A phenylalanine on a glycine-rich loop marks one side of this site on a fasciclin domain-containing protein. The site continues along a loop bearing isoleucines and a proline, and across the largely nonpolar faces of two helices.

Target sequence: MPQRRQFLLGACAALLPLPLLAQTAAQTQVQTTNVVDALAAAGNYDNFIEMVSRAGAVDTLRGAGPFTVLAPDNAAMAKMPNALREMLNPSTGGSGAQGQSPDRLRLGAFVNMHILEGRYTLAELMGRVTQVKTRNGNQVEFNGMQGNTIQAKIVGDSGFGVGGITIPLSPITLGARETVCSNGVLLPISEPLIQ

Starting design, an 87-residue minibinder with three helices: DEEDEEEDEEYEKKFMKAIGKMLILLYLIEKKPGKVSAEEVKENIKKLFDYMYELAKKLKGSEEMLKKLEEMKEFFDEMMKAAKKSR

The two are predicted to dock like this:
């Protein structure tokens, strides 16, 4: 609160007719469009949107939902390990014409790991521990018990329903800004869930 | 027909789930090499493909799915070689 007042004092000095309403809306953005079109309008999710498109998930995410998208921006996508990047974005693109390329299934796996069925706002995740299954079947644990931040981590094993390697993945911190869309919620992340 | 289309969508979902687990395993090899062995990753990938082959045998029209599984296995074999080489 105090740092926001200091930040806003420079902008709000005396002349804005409705400054508080505009500033309150800036913490939770409301968009009249679906989650995919809102990501496109934001302008810094081009790499993730390209994967969503090549995975064939655009029409689904324009549907009724509700969806929650853990959206890695372009900088977050750049942190992906090289082997994963090459697997998800092979330089020799087959044609996208038939949609039967192994690339669609690989991209679908990655994309669906970042999509939740349901509406999970920052307010709903704060103050509790919540486990949610992604559209790819992975479990994500949101830990909202760490003060004013919410951490997300893939939990469980990497096995196939019968035990396997314990996953030593590190948690990431959700961005402080959410966008409420017509069919869901966008939660920004600064690193992919696999990190 | 509609029933076959729904089975194909369900099957693709299971394949994507298996691929997701392989992505996690490959990440562990590259970023956390002391936490998991390449042999453990190879064994888990083998188990995933064995599971998917068994599932395909239970479904009608399995020949096309088995071909897709072979193509995916070849791709992941190349990925595993690349991951080992980077160690």
């Amino acid at each position: 609160m105090p740092q926001r007042r200091q930040f806003l004092l420079g902008a709000c000095a005396a002349l804005l007719p409705l400054p508080l309403l505009a500033q309150t809306a800036a913490q939770t953005q409301v968009q009249t469009t679906n989650v995919v079109d809102a990501l496109a309008a934001a302008g810094n999710y081009d790499n993730f949107i390209e994967m969503v498109s090549r995975a064939g998930a655009v029409d689904t995410l324009r549907g009724a939902g509700p969806f929650t998208v853990l959206a890695p921006d372009n900088a977050a996508m750049a942190k992906m390990p090289n082997a994963l990047r090459e697997m998800l974005n092979p330089s020799t693109g087959g044609s996208g014409a038939q949609g039967q390329s192994p690339d669609r299934l690989r991209l679908g796996a990655f994309v669906n790991m970042h999509i939740l069925e349901g509406r999970y706002t920052l307010a709903e995740l704060m103050g509790r521990v919540t486990q949610v299954k992604t559209r790819n079947g992975n479990q994500v644990e949101f830990n909202g018990m760490q003060g004013n931040t919410i951490q997300a981590k893939i939990v469980g094993d990497s096995g196939f329903g019968v035990g396997g390697i314990t996953i030593p993945l590190s948690p990431i911190t959700l961005g402080a800004r959410e966008t409420v869309c017509s069919n869901g919620v966008l939660l920004p992340i600064s690193e992919p869930l696999i990190q | 027909d509609e029933e076959d289309e729904e089975e194909d969508e369900e099957y693709e979902k299971k394949f994507m789930k298996a691929i997701g687990k392989m992505l996690i395993l490959l990440y562990l090899i590259e970023k956390k090499p002391g936490k998991v062995s390449a042999e453990e990753v190879k064994e888990n990938i083998k188990k995933l493909f064995d599971y998917m082959y068994e599932l395909a045998k239970k479904l009608k029209g399995s020949e096309e799915m088995l071909k897709k599984l072979e193509e995916m296995k070849e791709f992941f074999d190349e990925m595993m070689k690349a991951a080992k080489k980077s160690r």

Structures and outcomes alike are computed rather than measured, and each change in binding reflects how a structure prediction model rates that variant's interface. Each candidate is made from, and compared with, the best design so far. Mutations are always in the binder.

The first candidate carries K47T, in the binder's second helix, where Lys47 rests against target Phe160. It underperforms the starting design in silico by a wide margin. The model cannot place it reliably on the target, perhaps because threonine is too short to cover the aromatic ring as the lysine's methylene groups do.

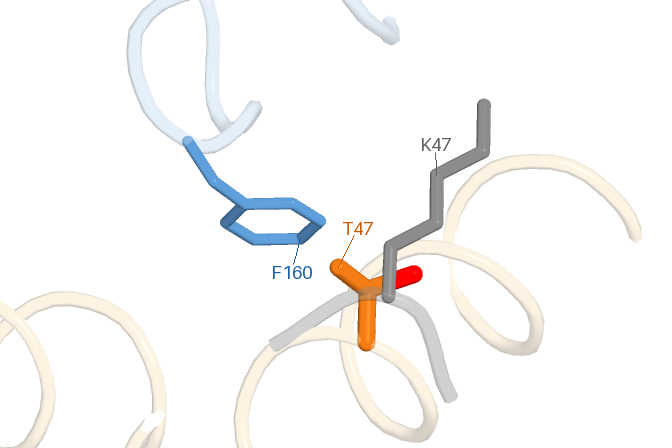
K47T beside target Phe160, with the variant laid onto the earlier design's pose, the old side chain gray, the new one orange and the target's residues blue. Only one of the repeated predictions is pictured each time, with dashes for its possible hydrogen bonds; the discussion ignores those that don't recur across predictions.

K31L alters the end of the first helix, where Lys31 lies against target Pro81. The candidate is expected to be a weaker binder. Its bound arrangement is uncertain, but a branched, nonpolar side chain may suit this position less well than a flexible one with a charged tip.

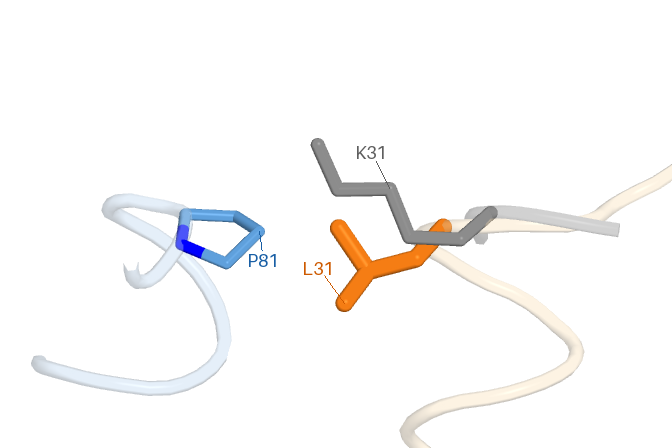
K31L and target Pro81.

K13M, L25F and L28K change the first helix together. Binder Lys13 has no lasting contact with the target, Leu25 grazes target Ile165, and Leu28 sits against target Pro168. The combination is expected to be a much weaker binder, and no dependable complex emerges. A charge at the nonpolar proline contact is a plausible cause, although the mutations cannot be judged separately.

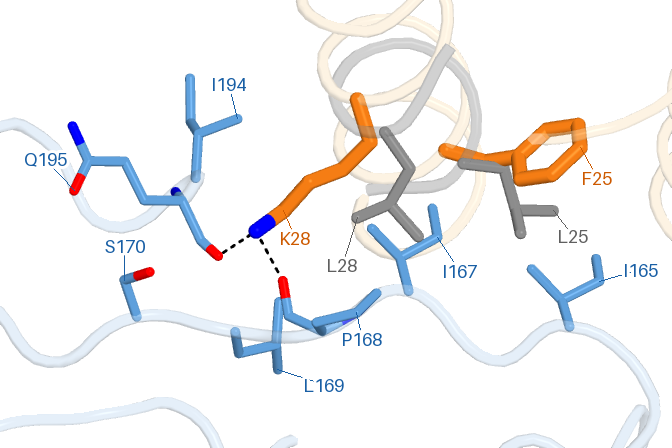
L28K and L25F with nearby target residues, including Ile165, Ile167, Pro168 and Leu169.

In the second helix, L48F replaces a leucine that touches target Phe160. This candidate underperforms in silico. Two aromatic rings can pair well, but here the binder's position is poorly defined, possibly because the larger ring does not fit the space the leucine occupies.

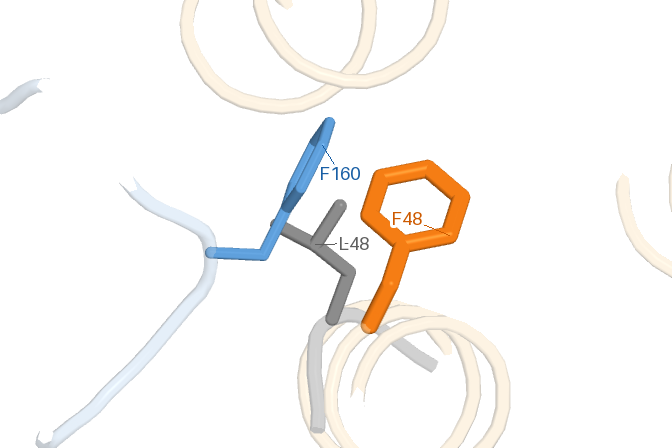
L48F next to target Phe160.

N44E exchanges Asn44, a second-helix residue in contact with target Ile165, for glutamate. The candidate outperforms the starting design in silico and becomes the best design so far. Glu44 keeps the contact, binder Val36 now meets target Pro168, and binder Tyr27 loses a hydrogen bond to the backbone of target Gln195. Glutamate favors helices more than asparagine does, so it may steady this part of the binder.

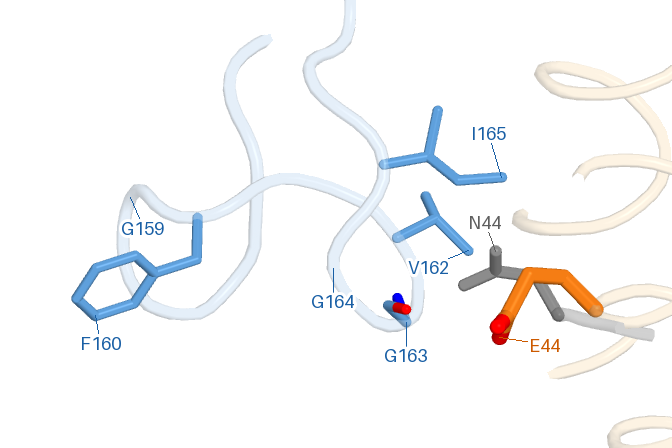
N44E beside the target loop containing Phe160, Val162, Gly164 and Ile165.

With Glu44 in place, E30K reverses a charge in the first helix. Binder Glu30 touches target Pro81 and hydrogen-bonds to the backbone of target Asn82 and Ala83. A far weaker binder is expected, and the model finds no convincing placement for it. Those backbone groups begin a target helix, where free amide NH groups welcome a carboxylate. Lysine cannot accept such hydrogen bonds, which probably explains the loss.

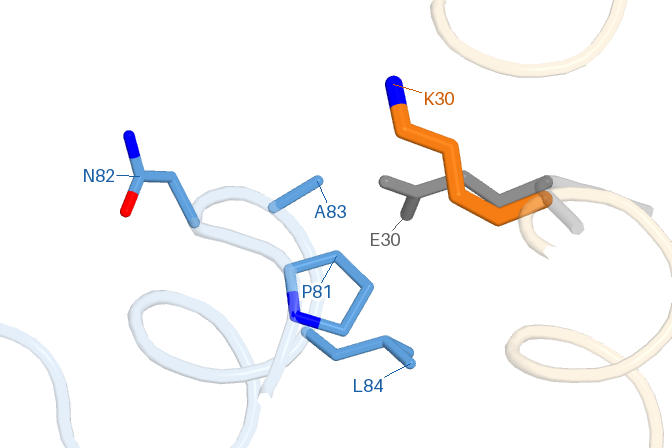
E30K with target Pro81, Asn82, Ala83 and Leu84.

V36T introduces a hydroxyl into the loop after the binder's first helix, where Val36 leans on target Pro168. In silico, the candidate underperforms heavily. Thr36 leaves the proline and only brushes target Ile165 and Thr166, while binder Tyr27 parts from target Leu84. Since valine and threonine are close in size, the added polarity is the likely problem.

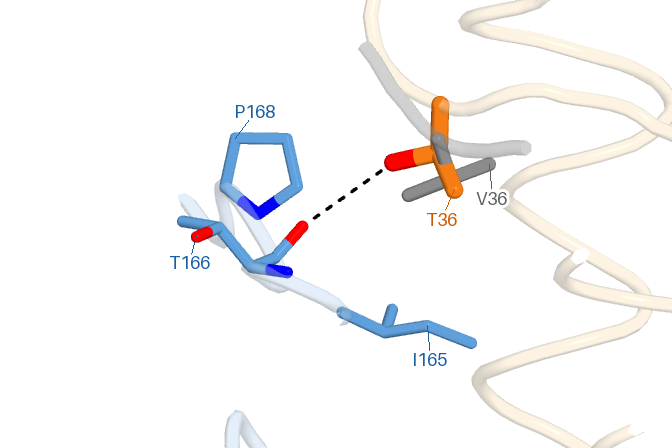
V36T near target Ile165, Thr166 and Pro168.

K32R lies in the same binder loop, where Lys32 hydrogen-bonds to target Ser170 and the backbone of target Pro168. This candidate is expected to be a much weaker binder. Arg32 nevertheless keeps those bonds, and binder Tyr27 regains its bond to target Gln195 while losing touch with target Leu84. The contacts do not explain so large a drop.

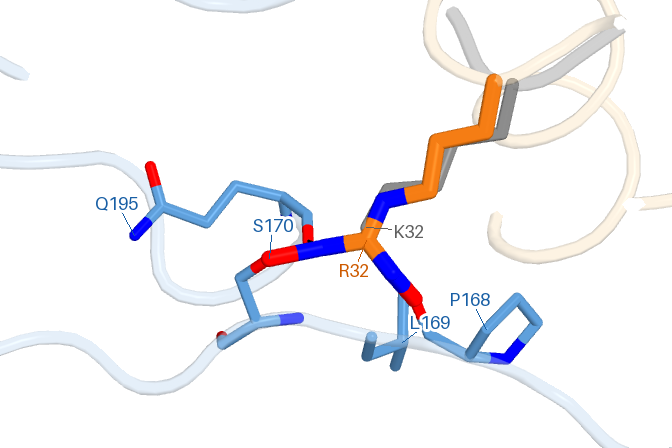
K32R with target Pro168, Leu169, Ser170 and Gln195.

L23H changes a first-helix leucine that nestles among target Met87, Leu88 and Phe110. The result underperforms the best design so far by a large margin in silico, and its binding geometry is unresolved. Burying a polar imidazole among these hydrophobic side chains probably costs hydration without supplying hydrogen-bond partners in return.

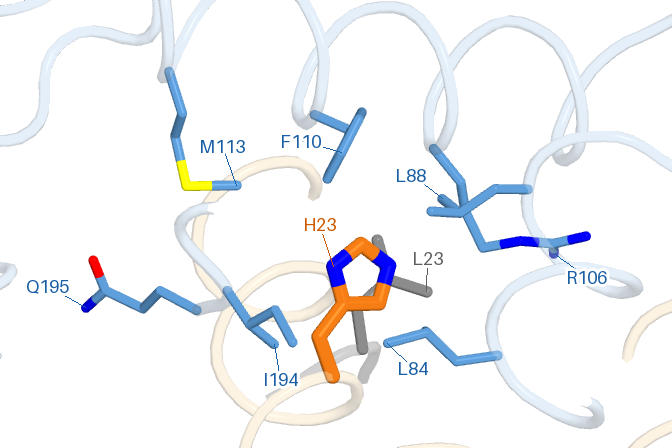
L23H among target residues including Leu84, Leu88, Phe110 and Met113.

K17F replaces a first-helix lysine that only skims target Asn136, Gly137 and Asp157. The candidate is expected to be a stronger binder, and the mutation is carried forward with N44E. Phe17 settles against target Gly137 and Phe160. Nearby, binder Lys21 gains contact with target Ser158 and hydrogen bonds to the backbone of target Asp157 and Gly159. Glycine leaves its backbone accessible, which may give the flat ring a good surface to lie on.

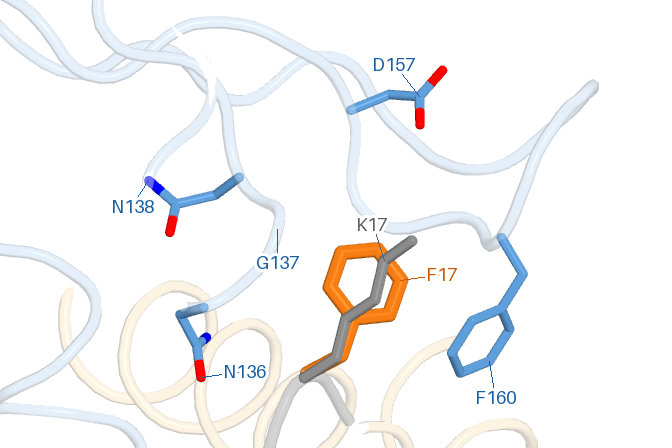
K17F with target Asn136, Gly137, Asn138, Asp157 and Phe160.

M16L affects the adjacent position. Binder Met16 stretches across target Leu105, Gly108 and Ala109, and its backbone hydrogen-bonds to target Asn136. The candidate underperforms in silico. Leu16 retains the backbone bond but loses the side-chain packing, and binder Met65 separates from target Pro102. The long, unbranched methionine seems better able to follow the shallow surface left by glycine and alanine.

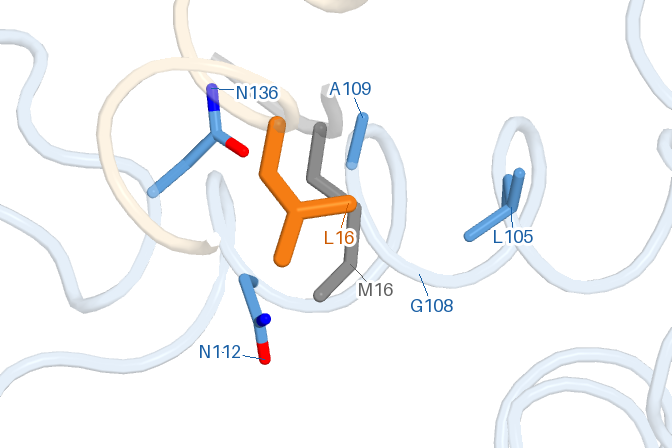
M16L with target Leu105, Gly108, Ala109, Asn112 and Asn136.

L26F enlarges a first-helix residue that abuts target Met87. A weaker binder is expected. Phe26 touches the same methionine and finds no new partner, while target Leu84 trades its contact with binder Tyr27 for one with binder Leu23. The extra bulk may shift the helix without adding useful packing.

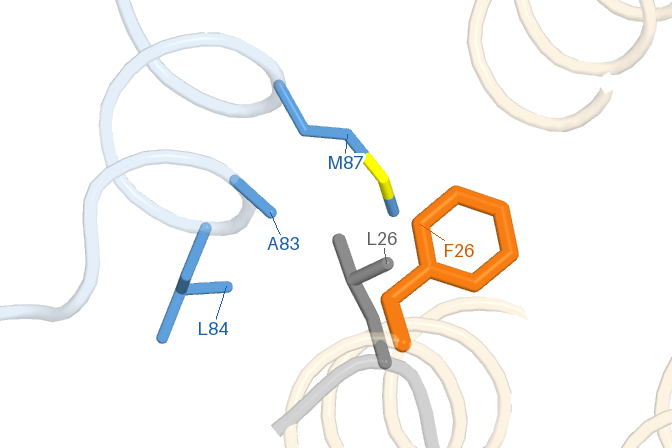
L26F beside target Ala83, Leu84 and Met87.

F17P substitutes proline for the binder ring that lies on target Gly137 and Phe160. This candidate underperforms sharply in silico. Pro17 still touches Phe160 but not Gly137, and the hydrogen bonds from binder Met16 to target Asn136 and from binder Lys21 to the target backbone disappear. Proline lacks an amide hydrogen and likely distorts the first helix, besides offering less surface than phenylalanine.

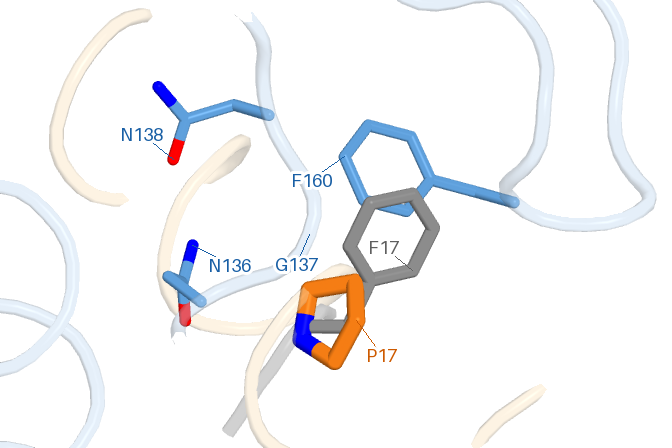
F17P with target Asn136, Gly137, Asn138 and Phe160.

Another candidate combines M16L, L26V and K68D. Binder Met16 spans target Leu105, Gly108 and Ala109, and binder Leu26 meets target Met87. In the binder's third helix, Lys68 touches target Pro102 and hydrogen-bonds to the backbone of target Gly93. The combination is expected to be a weaker binder. Asp68 forms a salt bridge with target Arg106 and Val26 reaches target Ala83 as well as Met87, but Leu16 no longer covers Gly108 or Ala109. Because M16L is unfavorable alone, it may account for the loss, leaving the value of the other mutations unsettled.

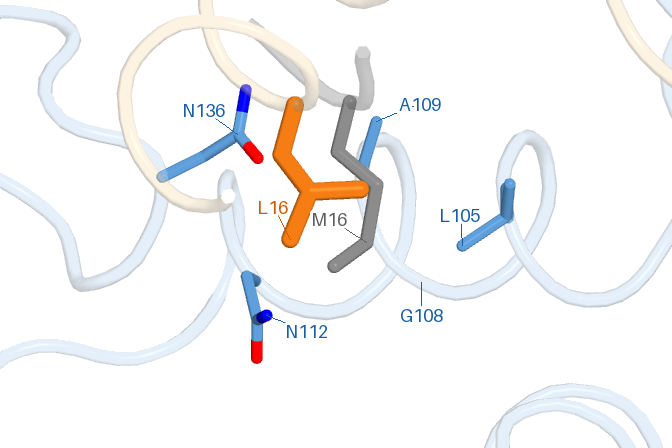
M16L in this combination, with target Leu105, Gly108, Ala109 and Asn136.

M16L and K68D next appear with E40K. Binder Met16 and Lys68 start from the contacts just described, and Glu40, in the second helix, rests on target Ile165. In silico, this candidate underperforms by a wide margin. Lys40 keeps the Ile165 contact, Asp68 again pairs with target Arg106, and the Leu16 side chain meets only target Leu105. Binder Phe17 also loses target Phe160, and binder Lys21 loses its bond to target Asp157. A looser hold on that loop may contribute, but no single mutation can be blamed.

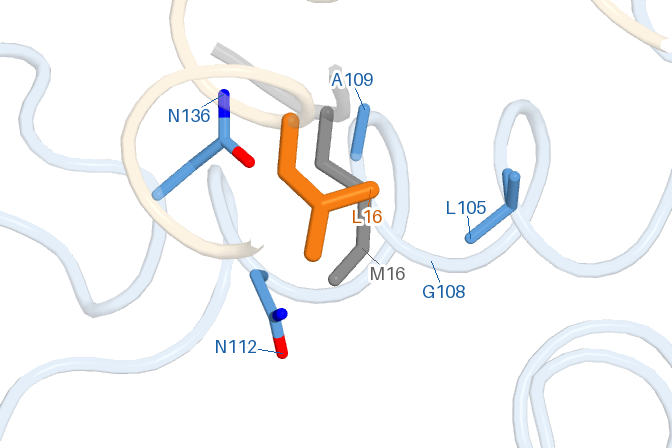
M16L near target Leu105, Gly108, Ala109 and Asn112.

L28T shortens a first-helix leucine that lies across target Ile167 and Pro168. The candidate is expected to be a far weaker binder. Thr28 reaches Ile167 alone, and binder Lys21 loses its contacts with target Asp157, Ser158 and Gly159, despite some new packing elsewhere. Covering the proline seems to call for a larger nonpolar side chain, a reading consistent with the earlier combination containing L28K.

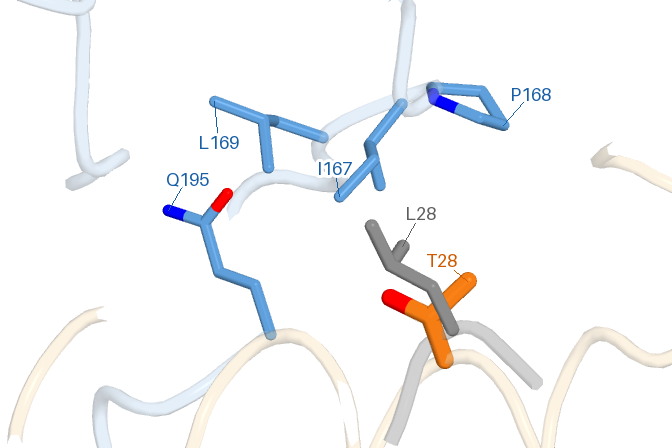
L28T with target Ile167, Pro168, Leu169 and Gln195.

L23F, E40K and M65V place a mutation in each helix. Binder Leu23 sits among target Met87, Leu88 and Phe110, Glu40 touches target Ile165, and Met65 lies against target Pro102 and Leu105. This candidate outperforms the best design so far in silico, and all three mutations are kept. Phe23 engages target Leu84, Leu88, Arg106, Ala109, Phe110 and Met113, and binder Met22 picks up target Met87. Lys40 only grazes target Gly164 and Ile165, and Val65 has no persistent target partner. Fuller occupation of the hydrophobic pocket is the likeliest explanation, though L23F is never tested alone.

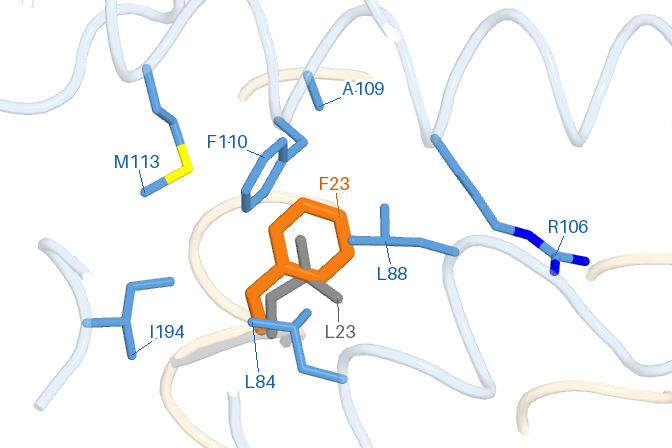
L23F among target Leu84, Leu88, Arg106, Ala109, Phe110, Met113 and Ile194.

That candidate is the best design overall, carrying K17F, L23F, E40K, N44E and M65V. Its interface is predicted with confidence, and it is expected to be a much stronger binder than the starting design.

Final sequence: DEEDEEEDEEYEKKFMFAIGKMFILLYLIEKKPGKVSAEKVKEEIKKLFDYMYELAKKLKGSEEVLKKLEEMKEFFDEMMKAAKKSR

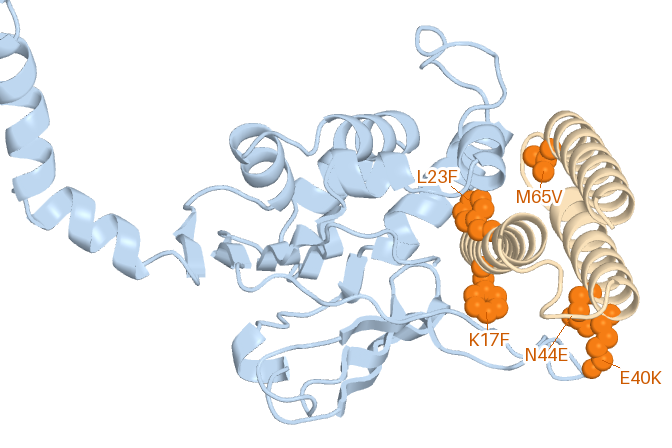
The whole final complex, with the target pale blue, the binder pale orange and the side chains that differ from the start as orange spheres.

For this target, the predictions favor a binder that lays one long, mostly hydrophobic helix face across the site, with the other helices supporting it at target Ile165 and Met87. Binder position 23 calls for a large nonpolar side chain in the pocket between the target helices: phenylalanine fills it in the best design, whereas histidine is strongly disfavored. Along the same binder helix, the predictions prefer flexible methionine at 16, an aromatic ring at 17 against target Gly137, leucine over phenylalanine at 26, and leucine at 28 against target Pro168. Binder Ile19, Ile24 and Tyr27 complete this face, although no mutation tests them.

Around that core, the favored binder residues are glutamate at 30 to cap a target helix, glutamate at 44 and nonpolar valine at 36. Binder Lys31, Lys32, Lys47 and Leu48 are each preferred to the one replacement tried, for less certain reasons. The predictions argue against polar groups at the core hydrophobic contacts, proline within the main helix and charge reversal at the helix cap. They also advise caution with conservative substitutions and new salt bridges, since neither guarantees a better modelled interface.